# A nanobody against an Alistipes S24 family peptidase

This site on an S24 family peptidase from Alistipes poses a mixed chemical problem. A binder meets a strand with backbone groups available for hydrogen bonding, a patch of largely hydrophobic side chains, and charges of both signs. All structures and outcomes here are computational predictions of the binding interface, not measurements.

Target sequence: METTLIPKCDGGLRIVGDSMYPLLKSGDIVFYKQVHDIMHSIIWGEMYLISFYIDGDEYVSGKYLQKSDIPDHIVLVSYNEHHKPMEIHINRIRALAFIKASLRLNSLK

Starting nanobody sequence: DVQLVESGGGLVQAGGSLRLSCAASGFTFSNSDMYWGRQAPGKGREWVSGIDRSGIIKAYASSVKGRFTISRDNAKNTLYLQMNNLKPEDTALYYCVKTRQQLIHGPPFGGGKDYWGQGTQVTVSS

Co-folded model of the target and the binder:
């Protein structure tokens, strides 16, 4: 099943973890278009694919981005309410992308 | 220890065909999305084609679409690239890649660490 049905985007990767459950489940494939001007292009309250660092470890996750009361910080909000919001400095962001589409394959493990 | 061993490269005339293989070990191959990359002389690495763990989703760079076919055999822990109608600009070191970010389409997002094979040389003469 080769296809060119993937929407125009910069790439696609498989989500891990449950921070966006049940909107996005672990194993879902997201197709994304990269945001190059992080400081000026965020639409607050929208869902993004974000790569960020905590204590030297990189995390890639879907998150809603919200304004912070702290200068140069943003708030990462998970759809899954069991994940508490995180406030991070913008310099911890490695990459940011708008999610264009998602795909869930229902296959045996 | 992740191991990726590519084979099947060689010298071929333009218009010819080659089939590359990548033997994978040291991880559960059937749970890994995979891709082929290449590096031409004097150029950076280029994503060529990706395939999901089930073999259902396949993606290709525009420069190879319609000429290359990616496939996998999960029973044999092997990734394949069938290359048809080869052109001199396809000359490169080809390598299979296991990505930690489970990348299926396009270049890596963020700074994730990939595992690369040593590669197999493909040389296309005009």
């Amino acid at each position: 099943m080769e296809t060119t049905l993937i929407p125009k985007c910069d790439g696609g990767l498989r989500i891990v973890g449950d921070s966006m459950y049940p909107l996005l489940k672990s194993g879902d494939i997201v197709f994304y278009k990269q945001v190059h001007d992080i400081m000026h292009s965020i639409i607050w309250g929208e869902m993004y694919l974000i790569s960020f660092y905590i204590d030297g470890d990189e995390y890639v996750s879907g998150k809603y981005l919200q304004k912070s009361d702290i200068p140069d910080h943003i708030v990462l909000v998970s759809y899954n309410e069991h994940h508490k919001p995180m406030e991070i400095h913008i310099n911890r962001i490695r990459a940011l992308a708008f999610i264009k589409a998602s795909l869930r394959l229902n296959s045996l493990k | 220890d992740v191991q990726l061993v590519e084979s099947g490269g060689g010298l071929v005339q333009a218009g010819g065909s080659l089939r590359l293989s990548c033997a994978a070990s040291g991880f559960t191959f059937s749970n890994s999305d995979m891709y082929w990359g290449r590096q031409a002389p004097g150029k950076g690495r280029e994503w060529v084609s990706g395939i999901d763990r089930s073999g259902i989703i396949k993606a290709y760079a525009s420069s190879v679409k319609g000429r290359f076919t990616i496939s996998r055999d999960n029973a044999k822990n092997t990734l394949y690239l069938q290359m048809n109608n080869l052109k001199p600009e396809d000359t490169a070191l080809y390598y299979c890649v296991k990505t930690r970010q489970q990348l299926i389409h396009g270049p890596p997002f963020g700074g994730g660490k990939d595992y690369w094979g040593q590669g197999t040389q493909v040389t296309v003469s005009s």

Residues are numbered sequentially along each chain, without an antibody numbering scheme. At the start, the binder's CDR3 pairs with the backbone of target G12 and R14, sets F109 on the hydrophobic patch, and reaches target E58. D33 in CDR1 and R53 in CDR2 both meet target R14. Each step applies mutations to the template, meaning the best binder so far, and is judged against it.

## The target strand around G12 and R14

Step 1, D33->S/P107->E, is predicted to be damaging. In the template, D33 forms a salt bridge with target R14, and the P107 backbone hydrogen-bonds to target Y32. The variant cannot be placed reliably on the target. Losing the charge pair or the proline's restraint on the loop could be responsible, but this step does not separate them.

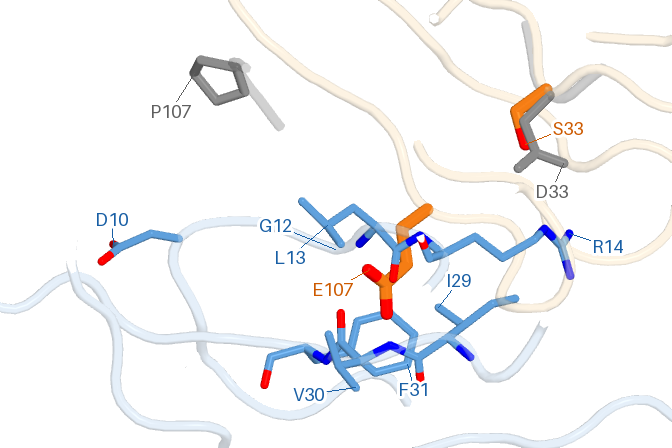
P107->E/D33->S laid onto the template's pose near target G12, L13 and R14, with old side chains gray, new ones orange and target residues blue. Dashes in these pictures mark polar contacts in a single prediction; a bond that most other predictions lack is treated as absent in the text.

Step 2 makes H105->K alone, and the prediction is deleterious. Binder H105 lies against target G11 and shares a backbone hydrogen bond with G12. With lysine, no dependable binding mode emerges. A flexible, charged chain may be a poor substitute for a flat ring on this glycine stretch.

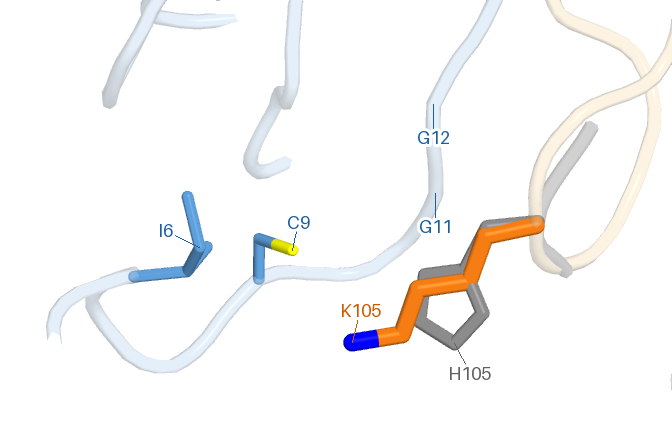
H105->K beside target C9, G11 and G12.

In step 3, D33->E/R53->Y/H105->W is predicted to be damaging. The mutations lengthen the acid that pairs with target R14, remove the binder arginine resting against that same positive residue, and enlarge the ring over target G11. The resulting complex is too uncertain to show new contacts, and the starting sequence remains the template.

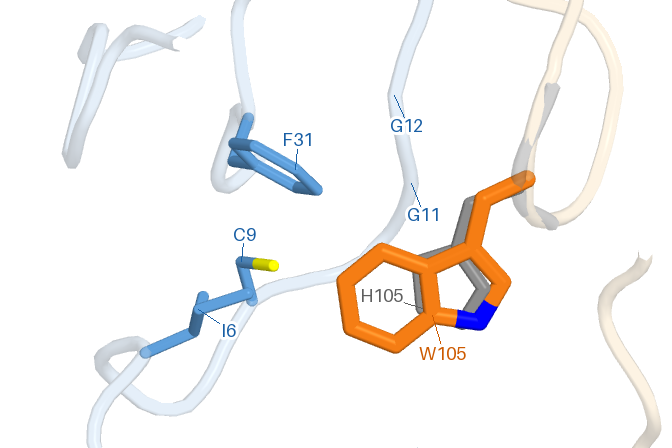
H105->W with target I6, C9, G11, G12 and F31.

## CDR3 and the neighboring CDR2 surface

Step 4 introduces Q102->H/G111->R/G112->T, which is predicted to be beneficial. H102 keeps the glutamine's backbone hydrogen bond and side-chain contact with target R14, and also reaches target V16. Binder Q101 gains contact with target L13. The backbone hydrogen bonds that both glycines made to target E58 disappear: R111 sits near the like charge of target R94, and T112 only grazes E58. The added packing may outweigh these costs, though no mutation is isolated. All three enter the template.

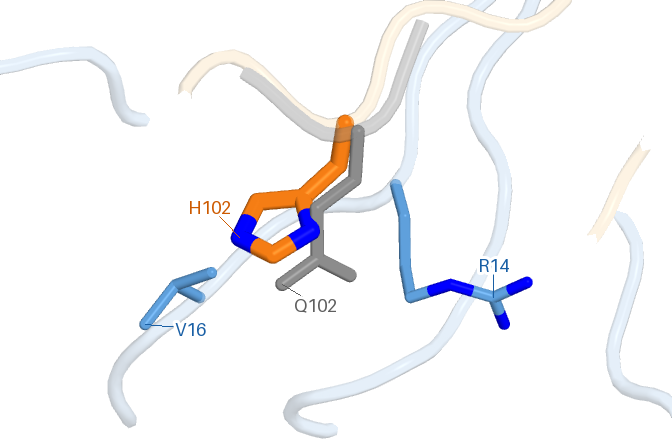
Q102->H next to target R14 and V16.

For step 5, I57->L/L103->Q, the predicted effect is advantageous. Binder residue 57 shifts from target L103 and L105 to target M1, I29 and F31. The binder's own L103 only brushes target G12, L13 and Y32, whereas glutamine hydrogen-bonds to the G12 backbone and to Y32. An amide can satisfy polar groups that leucine cannot, although either mutation may supply the gain. Binder Q101 also moves from target L13 to V60. Both mutations are carried forward.

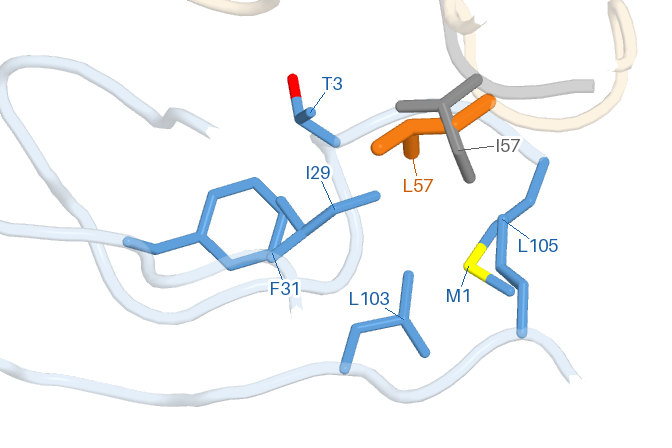
I57->L among target M1, I29, F31, L103 and L105.

Step 6, H102->Q/R111->S, is predicted to be deleterious. Q102 retains the histidine's contacts with target R14 and adds a hydrogen bond to it. In the current template, R111 leans on target R94 and has a backbone hydrogen bond to target E58. Serine leaves R94, keeps that bond and adds another to E58. These seemingly favorable contacts do not explain the result.

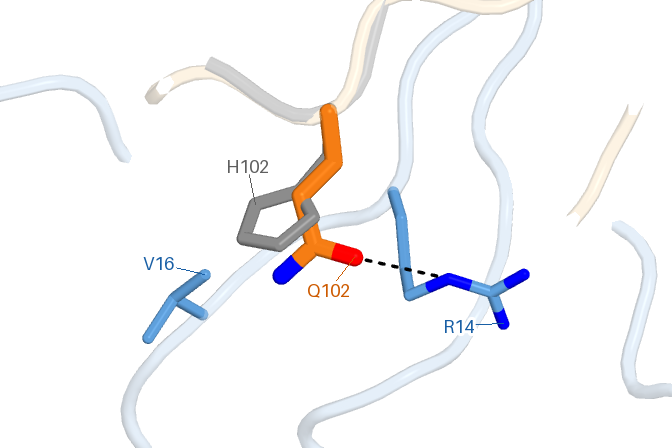
H102->Q alongside target R14 and V16.

## The glycine stretch and the hydrophobic patch

Step 7 tests H105->W by itself, with a damaging predicted effect. Tryptophan preserves the backbone bond to target G12 and the contact with G11, while exchanging target T3 for C9 and F31. Since the backbone pairing survives, the cost plausibly lies in the larger ring's fit or the loss of histidine's particular polarity.

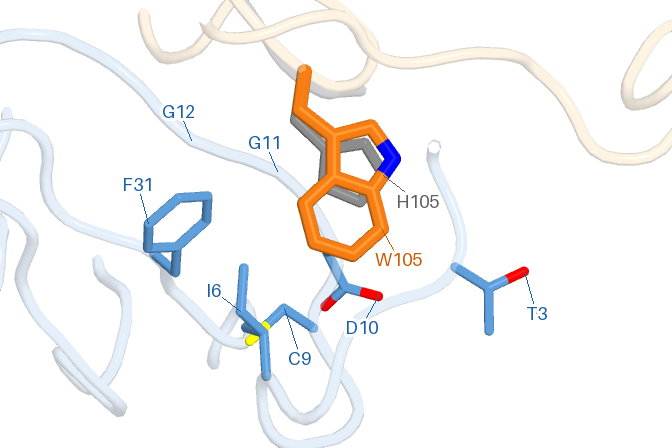
H105->W amid target T3, C9, G11, G12 and F31.

F109->I, in step 8, is predicted to be deleterious. The phenylalanine nestles among target L13, Y32, L49, I50, S51, V60, A95, L96 and A97. Isoleucine reaches only Y32, V60, A95 and A97. Hydrophobicity alone appears insufficient, because the shorter, branched side chain covers less of the pocket than the ring does.

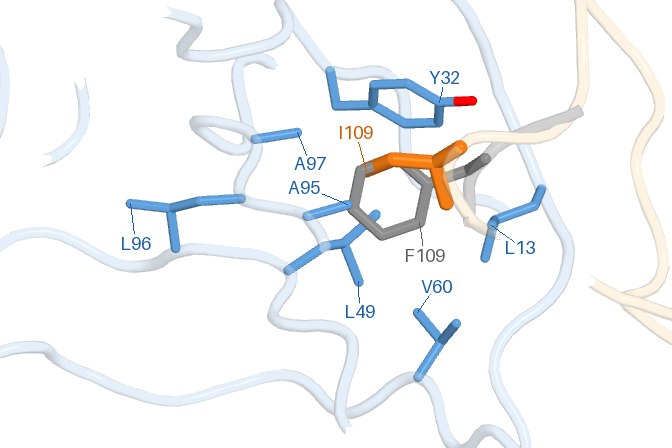
F109->I surrounded by target L13, Y32, L49, V60, A95 and A97.

Step 9 combines I104->T/H105->Y/F109->W and is predicted to be severely damaging. In the template, I104 and H105 pair with the target G12 backbone, I104 touches target I29, and F109 occupies the pocket. No credible bound arrangement is found for the variant. Threonine's polarity beside I29 or crowding by either larger ring might contribute, but their shares are unknown.

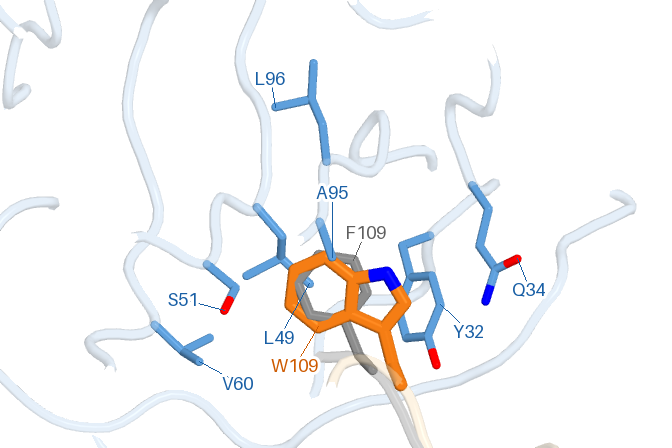
F109->W with target Y32, Q34, L49, S51 and V60.

## Polar contacts near target R14, Y32 and E58

In step 10, the single mutation D33->T is predicted to be strongly deleterious. Threonine cannot reproduce the aspartate's salt bridge with target R14, and the binder's placement becomes uncertain. With nothing else changed, this suggests that the carboxylate at binder position 33 is an important anchor.

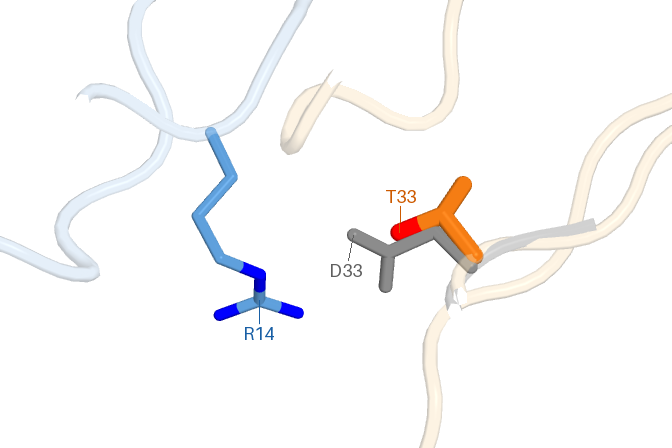
D33->T superimposed on the template's pose beside target R14.

Step 11 makes Q103->A/R111->M, and the prediction is strongly damaging. Alanine gives up the glutamine's hydrogen bonds to target G12 and Y32 and scarcely reaches the strand, while binder Q101 regains contact with target L13. Methionine keeps the backbone bond to target E58 and the contact with R94, without arginine's charge. The lost glutamine bonds are the likelier cause, although the paired mutations leave that unproven.

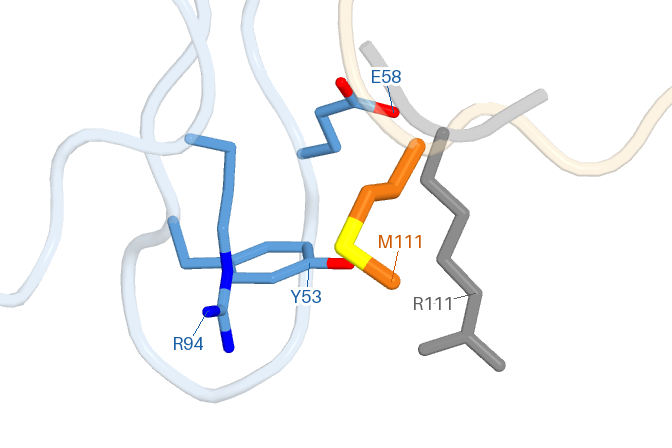
R111->M near target Y53, E58 and R94.

Step 12, D52->S, is predicted to be highly deleterious. Binder D52 makes only glancing contact with target R14 and L105, yet the serine variant has no well-defined position on the target. Direct contacts do not account for so large an effect. The acid may offset the positive charge where binder R53 meets target R14, or help shape CDR2.

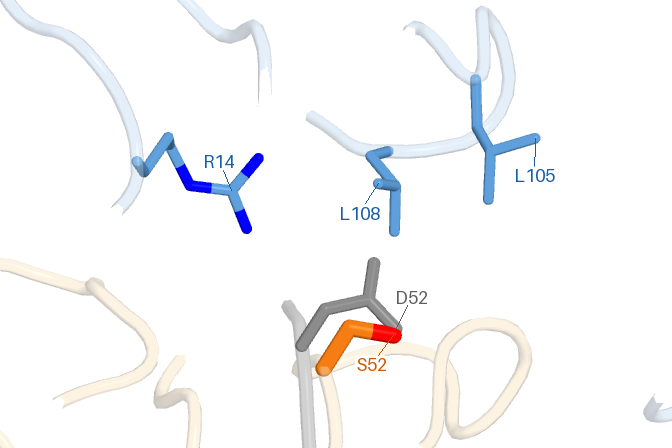
D52->S with target R14, L105 and L108.

## The target's N-terminus and the adjoining strand

H105->F is the mutation in step 13, and it is predicted to be damaging. Phenylalanine keeps the backbone bond to target G12 and lies against M1, G11, G12 and F31, but leaves T3. Nearby, binder I56 loses its backbone pairing with target M1, and binder L57 trades target I29 for L105. Together with lysine and tryptophan, this points to a preference for a small, polar ring.

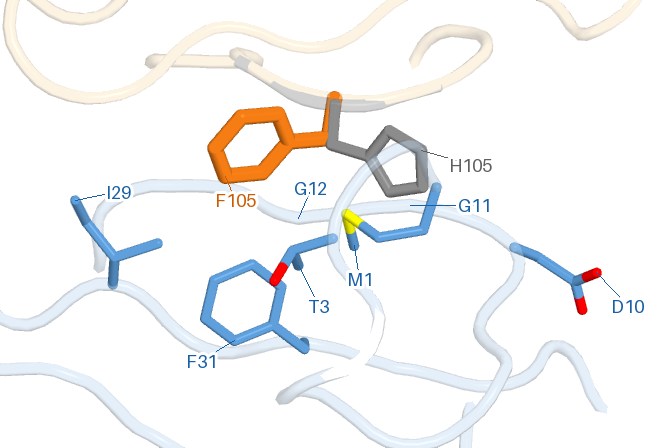
H105->F among target M1, T3, G11, G12 and F31.

For step 14, K58->L/G106->D/R111->V, the predicted outcome is severely deleterious. In the template, K58 pairs with the backbone of target M1, G106 skims target D10 and G11, and R111 contacts target E58 and R94. The variant yields no trustworthy complex. An aspartate at 106 could repel target D10 or strain the loop, but the other mutations cannot be excluded.

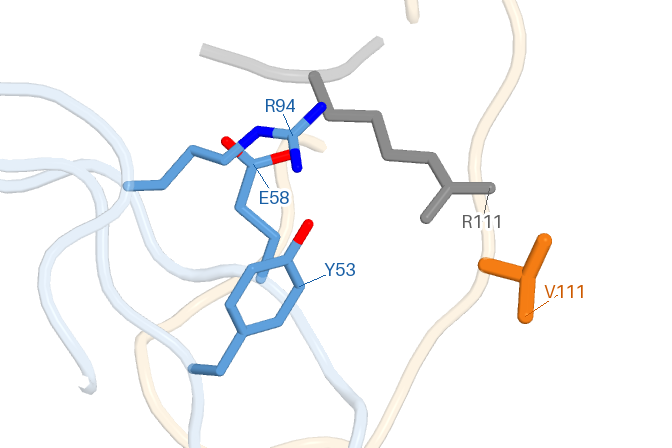
R111->V overlaid on the template's pose near target Y53, E58 and R94.

## Around target R14 and R94

Step 15, D52->E/I104->V, is predicted to be neutral. The longer glutamate turns a marginal contact into a salt bridge with target R14 and also touches target I29 and L105. Valine keeps the backbone bond to target G12 but loses isoleucine's contact with I29. Binder I56 gains target L105, while binder Q101 loses target V60. Gains and losses may cancel, and the template stays unchanged.

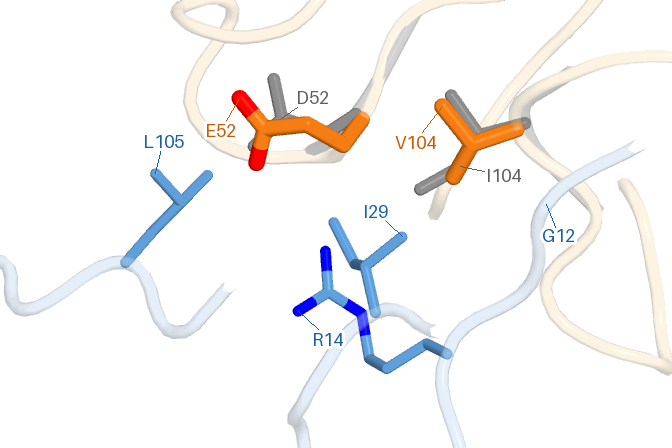
D52->E/I104->V beside target G12, R14, I29 and L105.

In step 16, R111->G is predicted to be advantageous. Restoring the original glycine keeps the backbone hydrogen bond to target E58 and removes the positive side chain pressed against target R94, though binder Q101 loses contact with target V60. Relief of repulsion is a plausible reason, and glycine's backbone freedom may also matter. Serine, methionine and valine remove the charge too, but their accompanying mutations obscure their effects. G111 joins the template, showing that one member of a beneficial group, here from step 4, can be worth undoing.

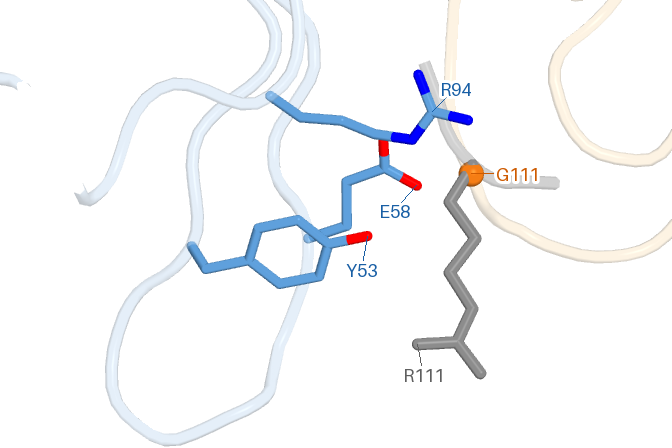
R111->G with target Y53, E58 and R94.

Step 17 applies D33->N/R53->K/S54->V, which is predicted to be strongly damaging. Asparagine removes the charge that pairs with target R14, lysine keeps a positive charge at a position next to it, and valine replaces a serine that hardly reaches target L105. The variant's binding mode is unresolved. Loss of the salt bridge would fit step 10, though the CDR2 mutations may contribute.

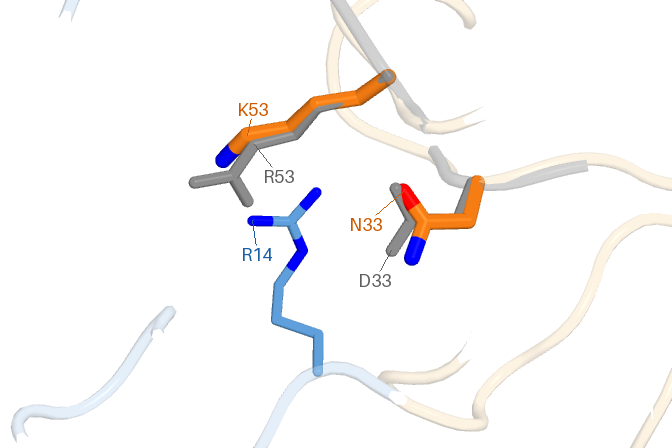
R53->K/D33->N placed onto the template's pose beside target R14.

## The interface as a whole

The best design is the template from step 16, carrying I57->L/Q102->H/L103->Q/G112->T. Relative to the start, this combination is predicted to be strongly beneficial, and its interface is modelled with confidence.

Final nanobody sequence: DVQLVESGGGLVQAGGSLRLSCAASGFTFSNSDMYWGRQAPGKGREWVSGIDRSGILKAYASSVKGRFTISRDNAKNTLYLQMNNLKPEDTALYYCVKTRQHQIHGPPFGGTKDYWGQGTQVTVSS

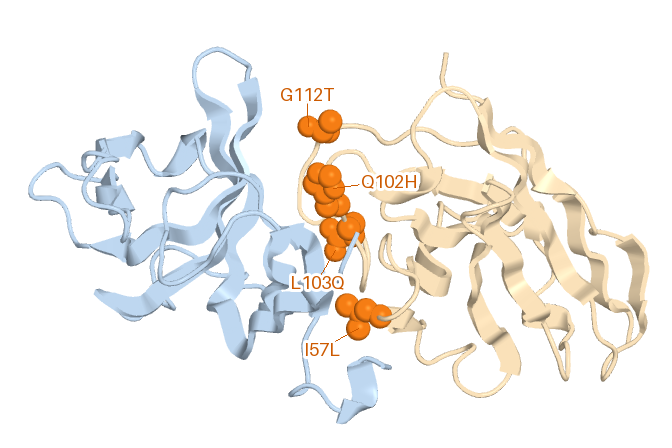
The whole final complex, with the target pale blue, the binder pale orange and side chains that differ from the start as orange spheres.

The predictions favor a CDR3 that pairs with the backbone of target G12 and R14 through binder H102, I104 and H105. Histidine is preferred at 105, and phenylalanine at 109 fills the hydrophobic pocket better than isoleucine. The favored design also has an amide at 103 bonding to target G12 and Y32, a leucine at 57 against target M1, I29 and F31, and a threonine at 112 bonding to target E58. Support for these three side chains, as for H102, comes only from combined mutations.

Around the target's arginines, the predictions favor aspartate at binder 33 and an acid at 52 near R14, with glycine at binder 111 near R94. They argue against neutralizing either acid, placing arginine at 111, shrinking F109, or replacing H105 with lysine or a larger aromatic ring.